Mutating an antibody Fv against a Streptomyces acyl carrier protein

The target, an acyl carrier protein from Streptomyces: METVYQMMATTLSEHFGVPEDHIHPDATFEELDVDSLARAEMLAVVEGRLKVTLDQEPGGLTLGEAAARIERLLAGGTGGAATAAAPPPGTGPASLPGPLL

The starting Fv, numbered sequentially along each chain: VH: EVQLQESGPSLVKPSQTLSLTCSVTGDSITSDVWSWIRKFPGNKLEYMGYINFFGSTGYHPSLKSRISITRDTSKNQYYLQLNSVTTEDTATYYCASDLDDVWGAGTTVTVSS VL: DIVLTQSPATLSVTPGDSVSLSCRASQSVYRSLHWYQQKSHESPRLLIKYAKHSDSGIPSRFSGSGSGTDFTLSINSVETEDFGMYFCQQDRKQLDTFGGGTKLEIK

A model of the two together, with the target as the first chain:
């Protein structure tokens, strides 16, 4: 199973040319010279694979912290909500949002 | 090790509903993105849709109003329902784990009178 | 939708030939392009992830290249077990799509 960390590491090395020997869980995006545009593009790879929408990662996080944050969101353990793409109109069962509305 | 197995009817009549089950072992149904993919006669593949970590779904636009993908976490299964089938829905249907890159063996469904 | 156009539709080759299969996307998929092999009566098998990254256990004669909209799967010295269908797939955004496939067959 490919992990979030592996998705991130592969994208940084193969798309952004970050030297593989610089890539480790304790490295920060800032230390790797990965700017906000590159972080956003890396995140888009992760979003496509996971079928969710994710919040932007701060540049001061380590790669390990960023991956762990995403994994916690997938497990439903933190406040940042991940969302799937909306289904096309008229698809799926009638079961819709909760009864409160 | 993750394993997937499709089950359901091999023959469905036009206008009926096709219902398939994917049974998953070796991982929790809430720990991956689970998809249905079909292969038509003529070897064309179509990604029909998915159900993600949260139970949210996405569907192929051409299947929009007649497809449903659901899951049962207590049975570790997920399901395909395709309404109002025609002979053009004749295909081999695969369930797959997107992150483990594991496919079921496939089940051939023929839609015929 | 992101349309993937594979060419050629069919490649007829002799074992030992080297070949290249093309996949072109209607809009950039960056590196989110993957290659599958499917032999008769088998499930699809992942060969290449992220345009260039070989999956575990894939023979080194398979390699991928490209980014953005133009991608290539190369097979150096085709072996008899390589005949079958080859598909590209994207998962950048929107629902995943497959290319129409390239059939690799013996000449």
């Amino acid at each position: 199973m490919e992990t979030v960390y592996q998705m991130m590491a592969t994208t940084l090395s193969e798309h952004f040319g970050v030297p593989e020997d610089h890539i480790h869980p304790d490295a920060t995006f800032e230390e790797l010279d990965v700017d906000s545009l590159a972080r956003a593009e890396m995140l888009a790879v992760v979003e496509g694979r996971l079928k969710v929408t994710l919040d932007q990662e701060p540049g001061g996080l380590t790669l390990g912290e960023a991956a762990a944050r995403i994994e916690r969101l997938l497990a439903g353990g933190t406040g940042g909500a991940a969302t799937a793409a909306a289904p096309p109109p008229g698809t799926g069962p009638a079961s819709l949002p909760g009864p409160l509305l | 090790e993750v394993q997937l197995q499709e089950s359901g009817p091999s023959l469905v009549k036009p206008s009926q509903t096709l219902s398939l089950t994917c049974s998953v072992t070796g991982d929790s149904i809430t720990s991956d993105v689970w998809s249905w993919i079909r292969k038509f006669p003529g070897n064309k593949l179509e990604y029909m849709g998915y159900i993600n970590f949260f139970g949210s779904t996405g569907y192929h636009p051409s299947l929009k109003s007649r497809i449903s993908i659901t899951r049962d976490t207590s049975k570790n299964q997920y399901y395909l329902q395709l309404n109002s089938v025609t002979t053009e829905d004749t295909a081999t249907y695969y369930c797959a784990s997107d992150l483990d890159d594991v496919w079921g063996a496939g089940t051939t469904v023929t839609v015929s009178s | 939708d992101i349309v993937l156009t594979q060419s050629p539709a069919t490649l007829s080759v002799t074992p030992g030939d080297s070949v290249s299969l093309s996949c072109r996307a209607s809009q950039s998929v960056y590196r989110s392009l993957h290659w599958y092999q499917q032999k008769s009566h088998e499930s699809p098998r992942l060969l290449i992830k992220y345009a260039k990254h070989s999956d575990s256990g894939i023979p080194s004669r398979f390699s991928g290249s490209g980014s953005g909209t133009d991608f290539t799967l190369s097979i150096n010295s085709v072996e008899t077990e390589d005949f079958g269908m080859y598909f590209c797939q994207q998962d950048r955004k929107q629902l995943d799509t497959f290319g129409g496939g390239t059939k690799l067959e013996i000449k």

All structures and binding outcomes here are computed predictions, and none has been measured.

Q: In round 1, VH stays unchanged while VL takes H53K in CDR-L2, where the histidine hydrogen-bonds to target E14. What happens?

A: The mutant scores level with the starting design, which is retained. The lysine rests against target T10 and makes no salt bridge with E14, so its charge apparently goes unused.

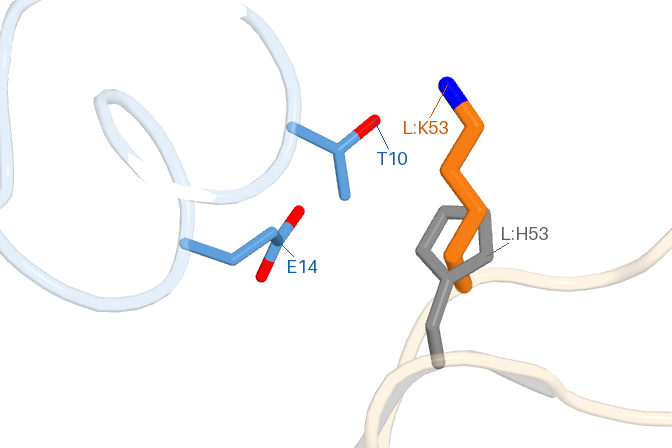
VL H53K near target T10 and E14, with the old side chain gray, the new one orange and target residues blue. The close-ups each come from a single predicted structure, whose polar contacts are dashed; a bond that most other predictions lack is treated as absent in the text.

Q: VL R92 in CDR-L3 only grazes target E41, A44, V45 and G48. How does R92L fare?

A: It is more likely to bind, by the model, and becomes the best design so far. The pose shifts and leucine packs against target A44 and V45. This nonpolar stretch of helix probably suits a hydrophobic side chain better than a charged one.

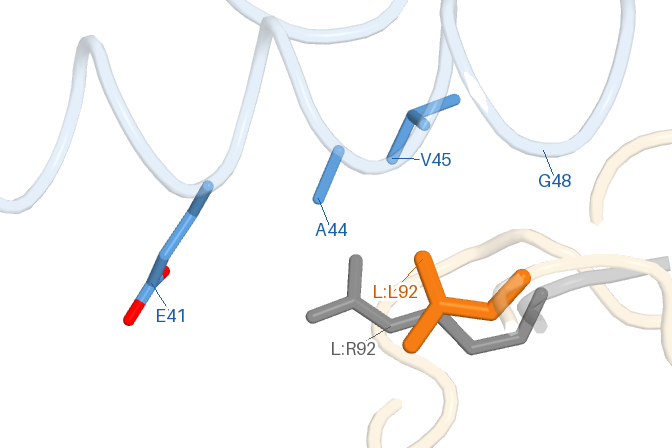
VL R92L with target E41, A44, V45 and G48.

Q: VL S32 in CDR-L1 makes faint contact with target V45. What does S32Y do?

A: It scores below the best design so far and is dropped. Tyrosine reaches target R49, but the Fv adopts a different pose, suggesting that the ring does not fit the previous arrangement.

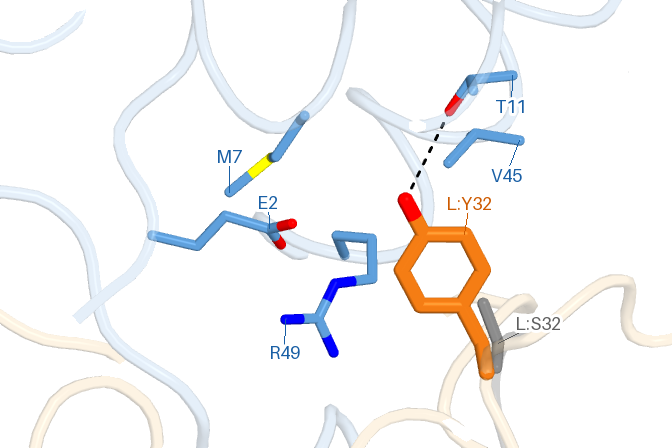
VL S32Y near target V45 and R49, with the old binder overlaid on the new pose.

Q: VL Y30, also in CDR-L1, now lies against target H15, E41 and V45. What follows from Y30L?

A: The model rates this design more likely to bind, so the mutation is kept. Leucine holds on to target E41 and V45 but leaves H15, and in the shifted pose VL Y50 gains contact with V45. A smaller side chain may let the surrounding loops settle better.

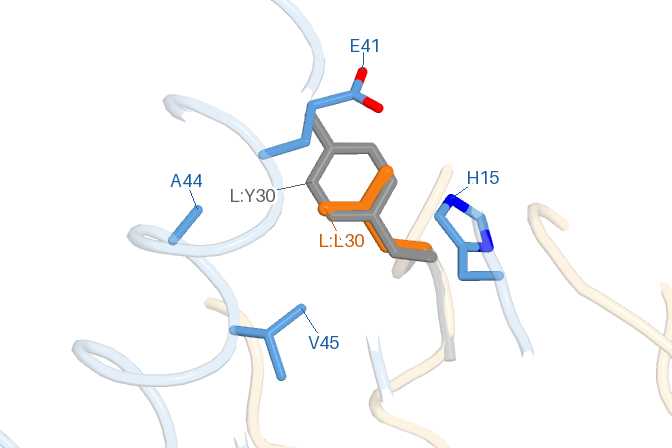
VL Y30L with target H15, E41, A44 and V45.

Q: Round 5 combines VH D98E + VL R31F. VH D98 in CDR-H3 has a backbone hydrogen bond with target R49. VL R31 in CDR-L1 hydrogen-bonds to target T10 and T11, packs against them and V45, and forms a salt bridge with E14. How does the pair do?

A: It scores above the best design so far, and both mutations are carried forward. The glutamate lies against target R49 and forms a salt bridge with it, while the phenylalanine nestles among target T11, H15, F16 and V45. As the pose shifts, VL H34 hydrogen-bonds to target R49, and VH L99 pairs its backbone with that of target E2. Longer acidic reach and aromatic packing are both plausible benefits, but neither is tested alone.

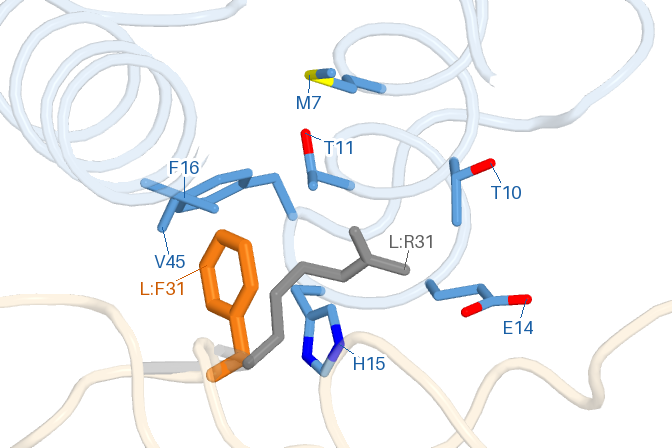
VL R31F with target T10, T11, E14, H15, F16 and V45.

Q: In this background, VL H53 touches target T10 and E14 and hydrogen-bonds to E14. What does H53K do here?

A: It ties with the best design so far and is not adopted. Lysine again contacts only target T10. VL Y50 picks up T10 too, while VH D101 loses its salt bridge with target R49. The bond to E14 looks dispensable.

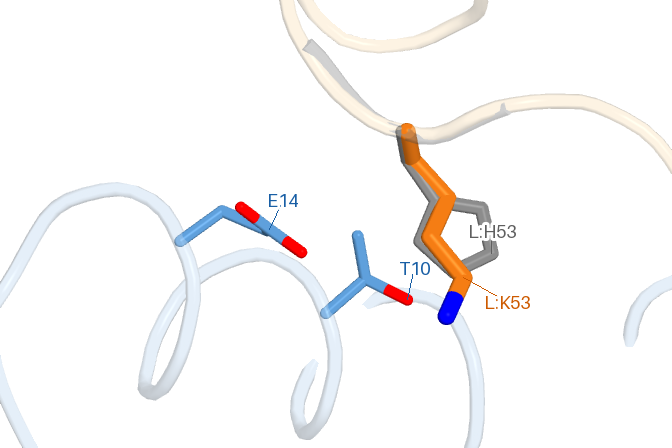
VL H53K near target T10 and E14, with the old binder overlaid on the new pose.

Q: VL L30 packs against target E41 and V45, and VL H53 against target T10 and E14. What about VL L30S + H53K?

A: The pair scores about the same, so the best design so far stands. Serine gives up target V45 but hydrogen-bonds to E41, and lysine stays with T10. Since H53K alone is neutral, position 30 appears to accept a small polar residue as well as leucine.

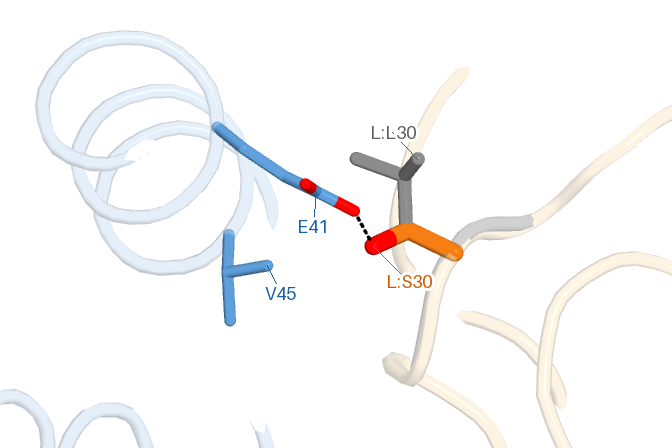
VL L30S near target E41 and V45, with the old binder overlaid on the new pose.

Q: VH D100 in CDR-H3 brushes target M1. VL Y50 in CDR-L2 packs against target E2, T11, V45 and R49, with hydrogen bonds to E2 and R49 and a backbone hydrogen bond with H15. How does VH D100E + VL Y50D compare?

A: By the model, it is less likely to bind, and both mutations are discarded. The glutamate packs against target M1. The aspartate forms a salt bridge with target R49 but sits near the like charge of E2, and the ring's broad packing is gone. Lost packing and repulsion could explain the decline, though the two mutations are not separated.

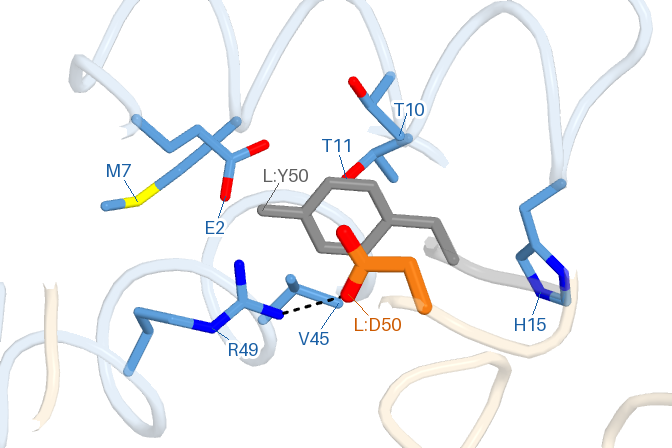
VL Y50D with target E2, T11, H15, V45 and R49.

Q: VH L99 in CDR-H3 packs against target M1 and L50 and shares a backbone hydrogen bond with E2. What is the effect of L99Y?

A: The mutant scores below the best design so far, so leucine stays. Tyrosine contacts target M1, E2 and L50 and hydrogen-bonds to the backbone of E2 and V4. However, VH F54 loses target L74, and the hydrogen bonds from VL H34 to target R49 and VL Y50 to target E2 disappear. The larger residue seems to gain locally at its neighbors' expense.

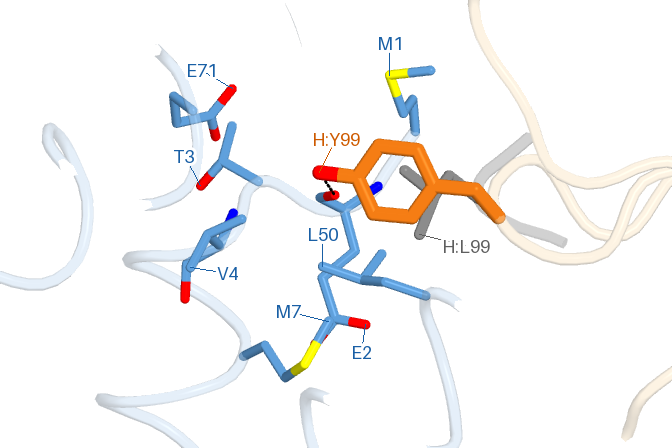
VH L99Y with target M1, E2, V4 and L50.

Q: VH Y50 in CDR-H2 rests against target K51. How does Y50F do?

A: It scores on a par with the best design so far and is set aside. Phenylalanine keeps the K51 contact in a shifted pose, so the hydroxyl probably contributes little.

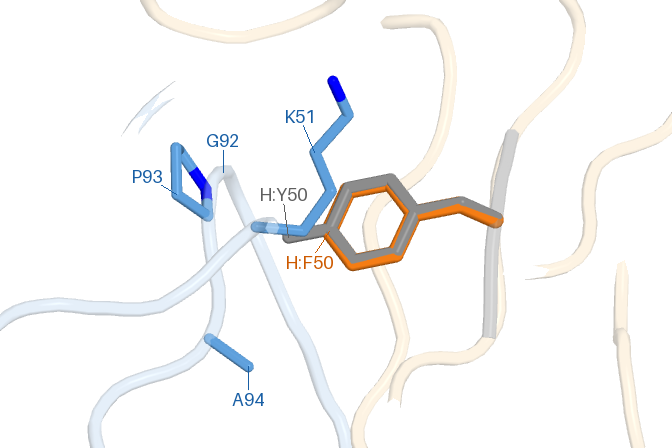
VH Y50F near target K51, with the old binder overlaid on the new pose.

Q: What if the same tyrosine beside target K51 is replaced through VH Y50W?

A: The design is about as likely to bind, by the model, and tyrosine is retained. Tryptophan also packs against K51. Any of these aromatic rings seems able to support the lysine's hydrocarbon stem.

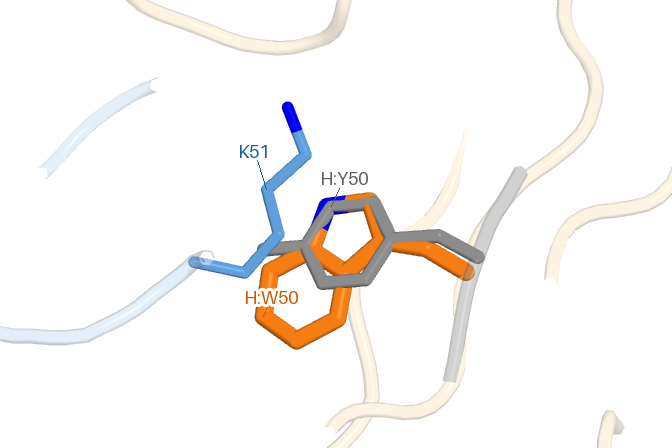
VH Y50W beside target K51.

Q: VH F53 in CDR-H2 packs against target L50 and L74. What comes of F53Y?

A: It scores level with the best design so far and is not kept. The pose shifts, but tyrosine touches the same leucines, suggesting that the ring does the work.

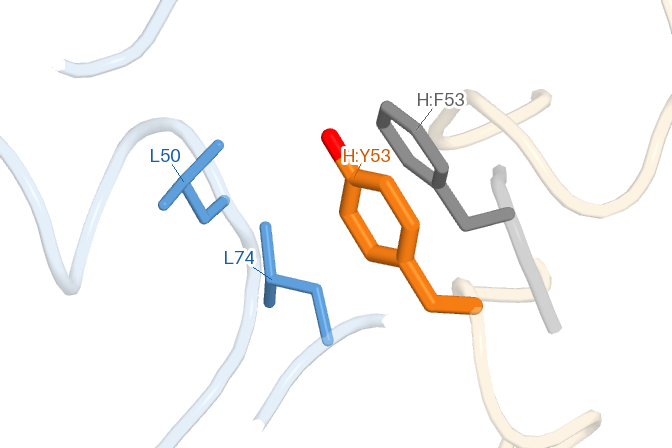
VH F53Y with target L50 and L74.

Q: Round 13 returns to VL S32, which only skims target V45. How does S32M fare?

A: The model finds it less likely to bind, and serine stays. Methionine packs against target V45 and R49, but the pose shifts. VL L30 loses target V45, VL F31 loses target F16, and VH D101 loses its salt bridge with R49. As with tyrosine, added bulk here probably disturbs the surrounding fit.

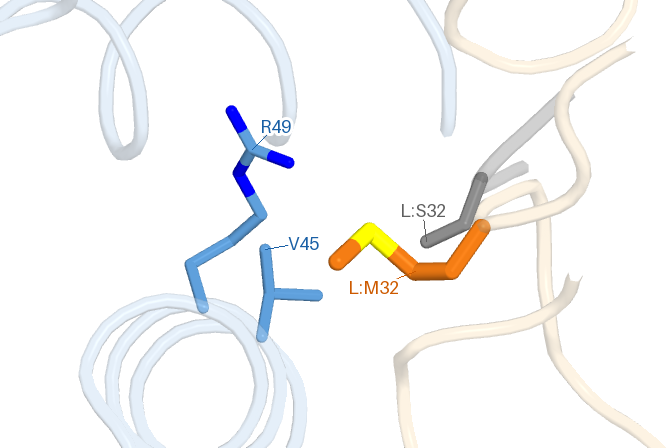
VL S32M with target V45 and R49.

Q: VH F53 contacts target L50 and L74, while VL D96 in CDR-L3 forms a salt bridge with target K51. What does VH F53L + VL D96E give?

A: The pair scores below the best design so far and is rejected. Leucine scarcely reaches target L50 and leaves L74, whereas glutamate keeps the salt bridge and packs against K51. VL H34 also loses its bond to target R49. The missing ring is the likelier cause, although neither mutation is tried alone.

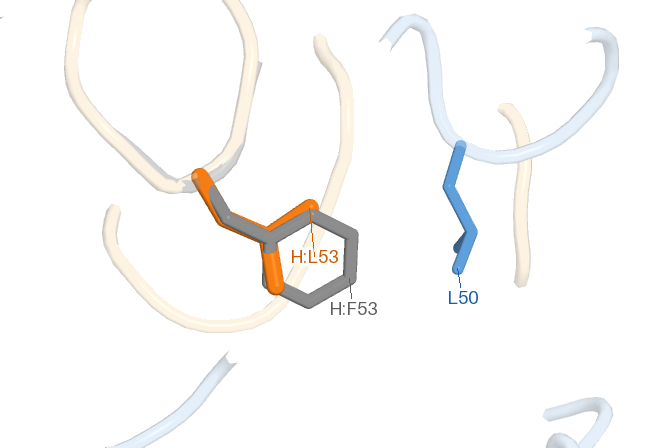
VH F53L near target L50, with the old binder overlaid on the new pose.

Q: VH D101 in CDR-H3 forms a salt bridge with target R49. What happens with D101N?

A: The mutant scores about the same, and aspartate is retained. Asparagine makes no stable contact with the target. The salt bridge may be redundant because VH E98 and VL D91 also pair with R49.

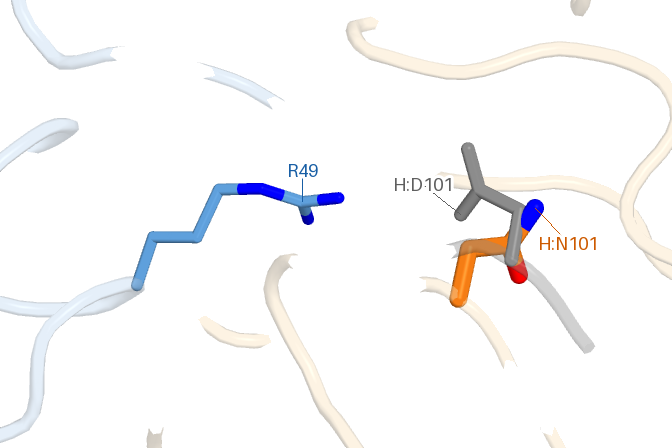
VH D101N near target R49.

The best design overall comes from round 5 and carries VH D98E + VL Y30L + VL R31F + VL R92L. It scores far above the start, and its interface is predicted with confidence.

Its sequence: VH: EVQLQESGPSLVKPSQTLSLTCSVTGDSITSDVWSWIRKFPGNKLEYMGYINFFGSTGYHPSLKSRISITRDTSKNQYYLQLNSVTTEDTATYYCASELDDVWGAGTTVTVSS VL: DIVLTQSPATLSVTPGDSVSLSCRASQSVLFSLHWYQQKSHESPRLLIKYAKHSDSGIPSRFSGSGSGTDFTLSINSVETEDFGMYFCQQDLKQLDTFGGGTKLEIK

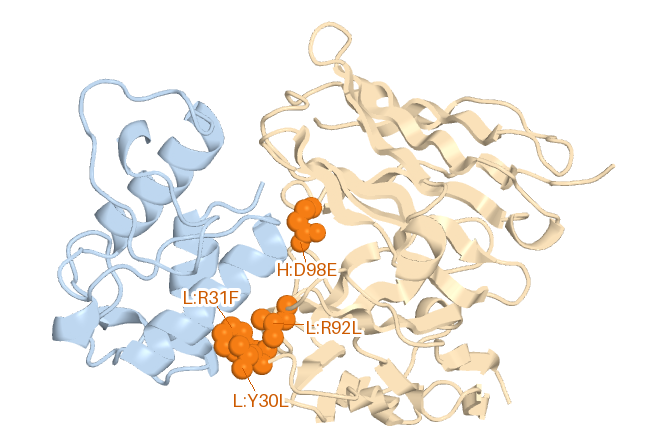
The final complex, with the target pale blue, the binder pale orange and side chains that differ from the start as orange spheres.

The predictions favor a binder that covers the helical patch around target V45 with nonpolar side chains: leucine at VL 92, leucine or a small polar residue at VL 30, and phenylalanine at VL 31, which was tested only together with VH D98E. Target R49 is met by acids at VH 98 and VL 91 and by VL H34 and Y50, while the acid at VH 101 appears optional. Target K51 takes an acid at VL 96 and an aromatic ring at VH 50. Rings at VH 53 and 54 cover target L50, V52, L73 and L74, and VL 53 accepts histidine or lysine.

The predictions argue against bulk at VL 32 and tyrosine in place of VH L99. More tentatively, since the evidence comes from paired mutations, they also discourage losing the ring at VH 53 or replacing VL Y50 with an acid beside target E2.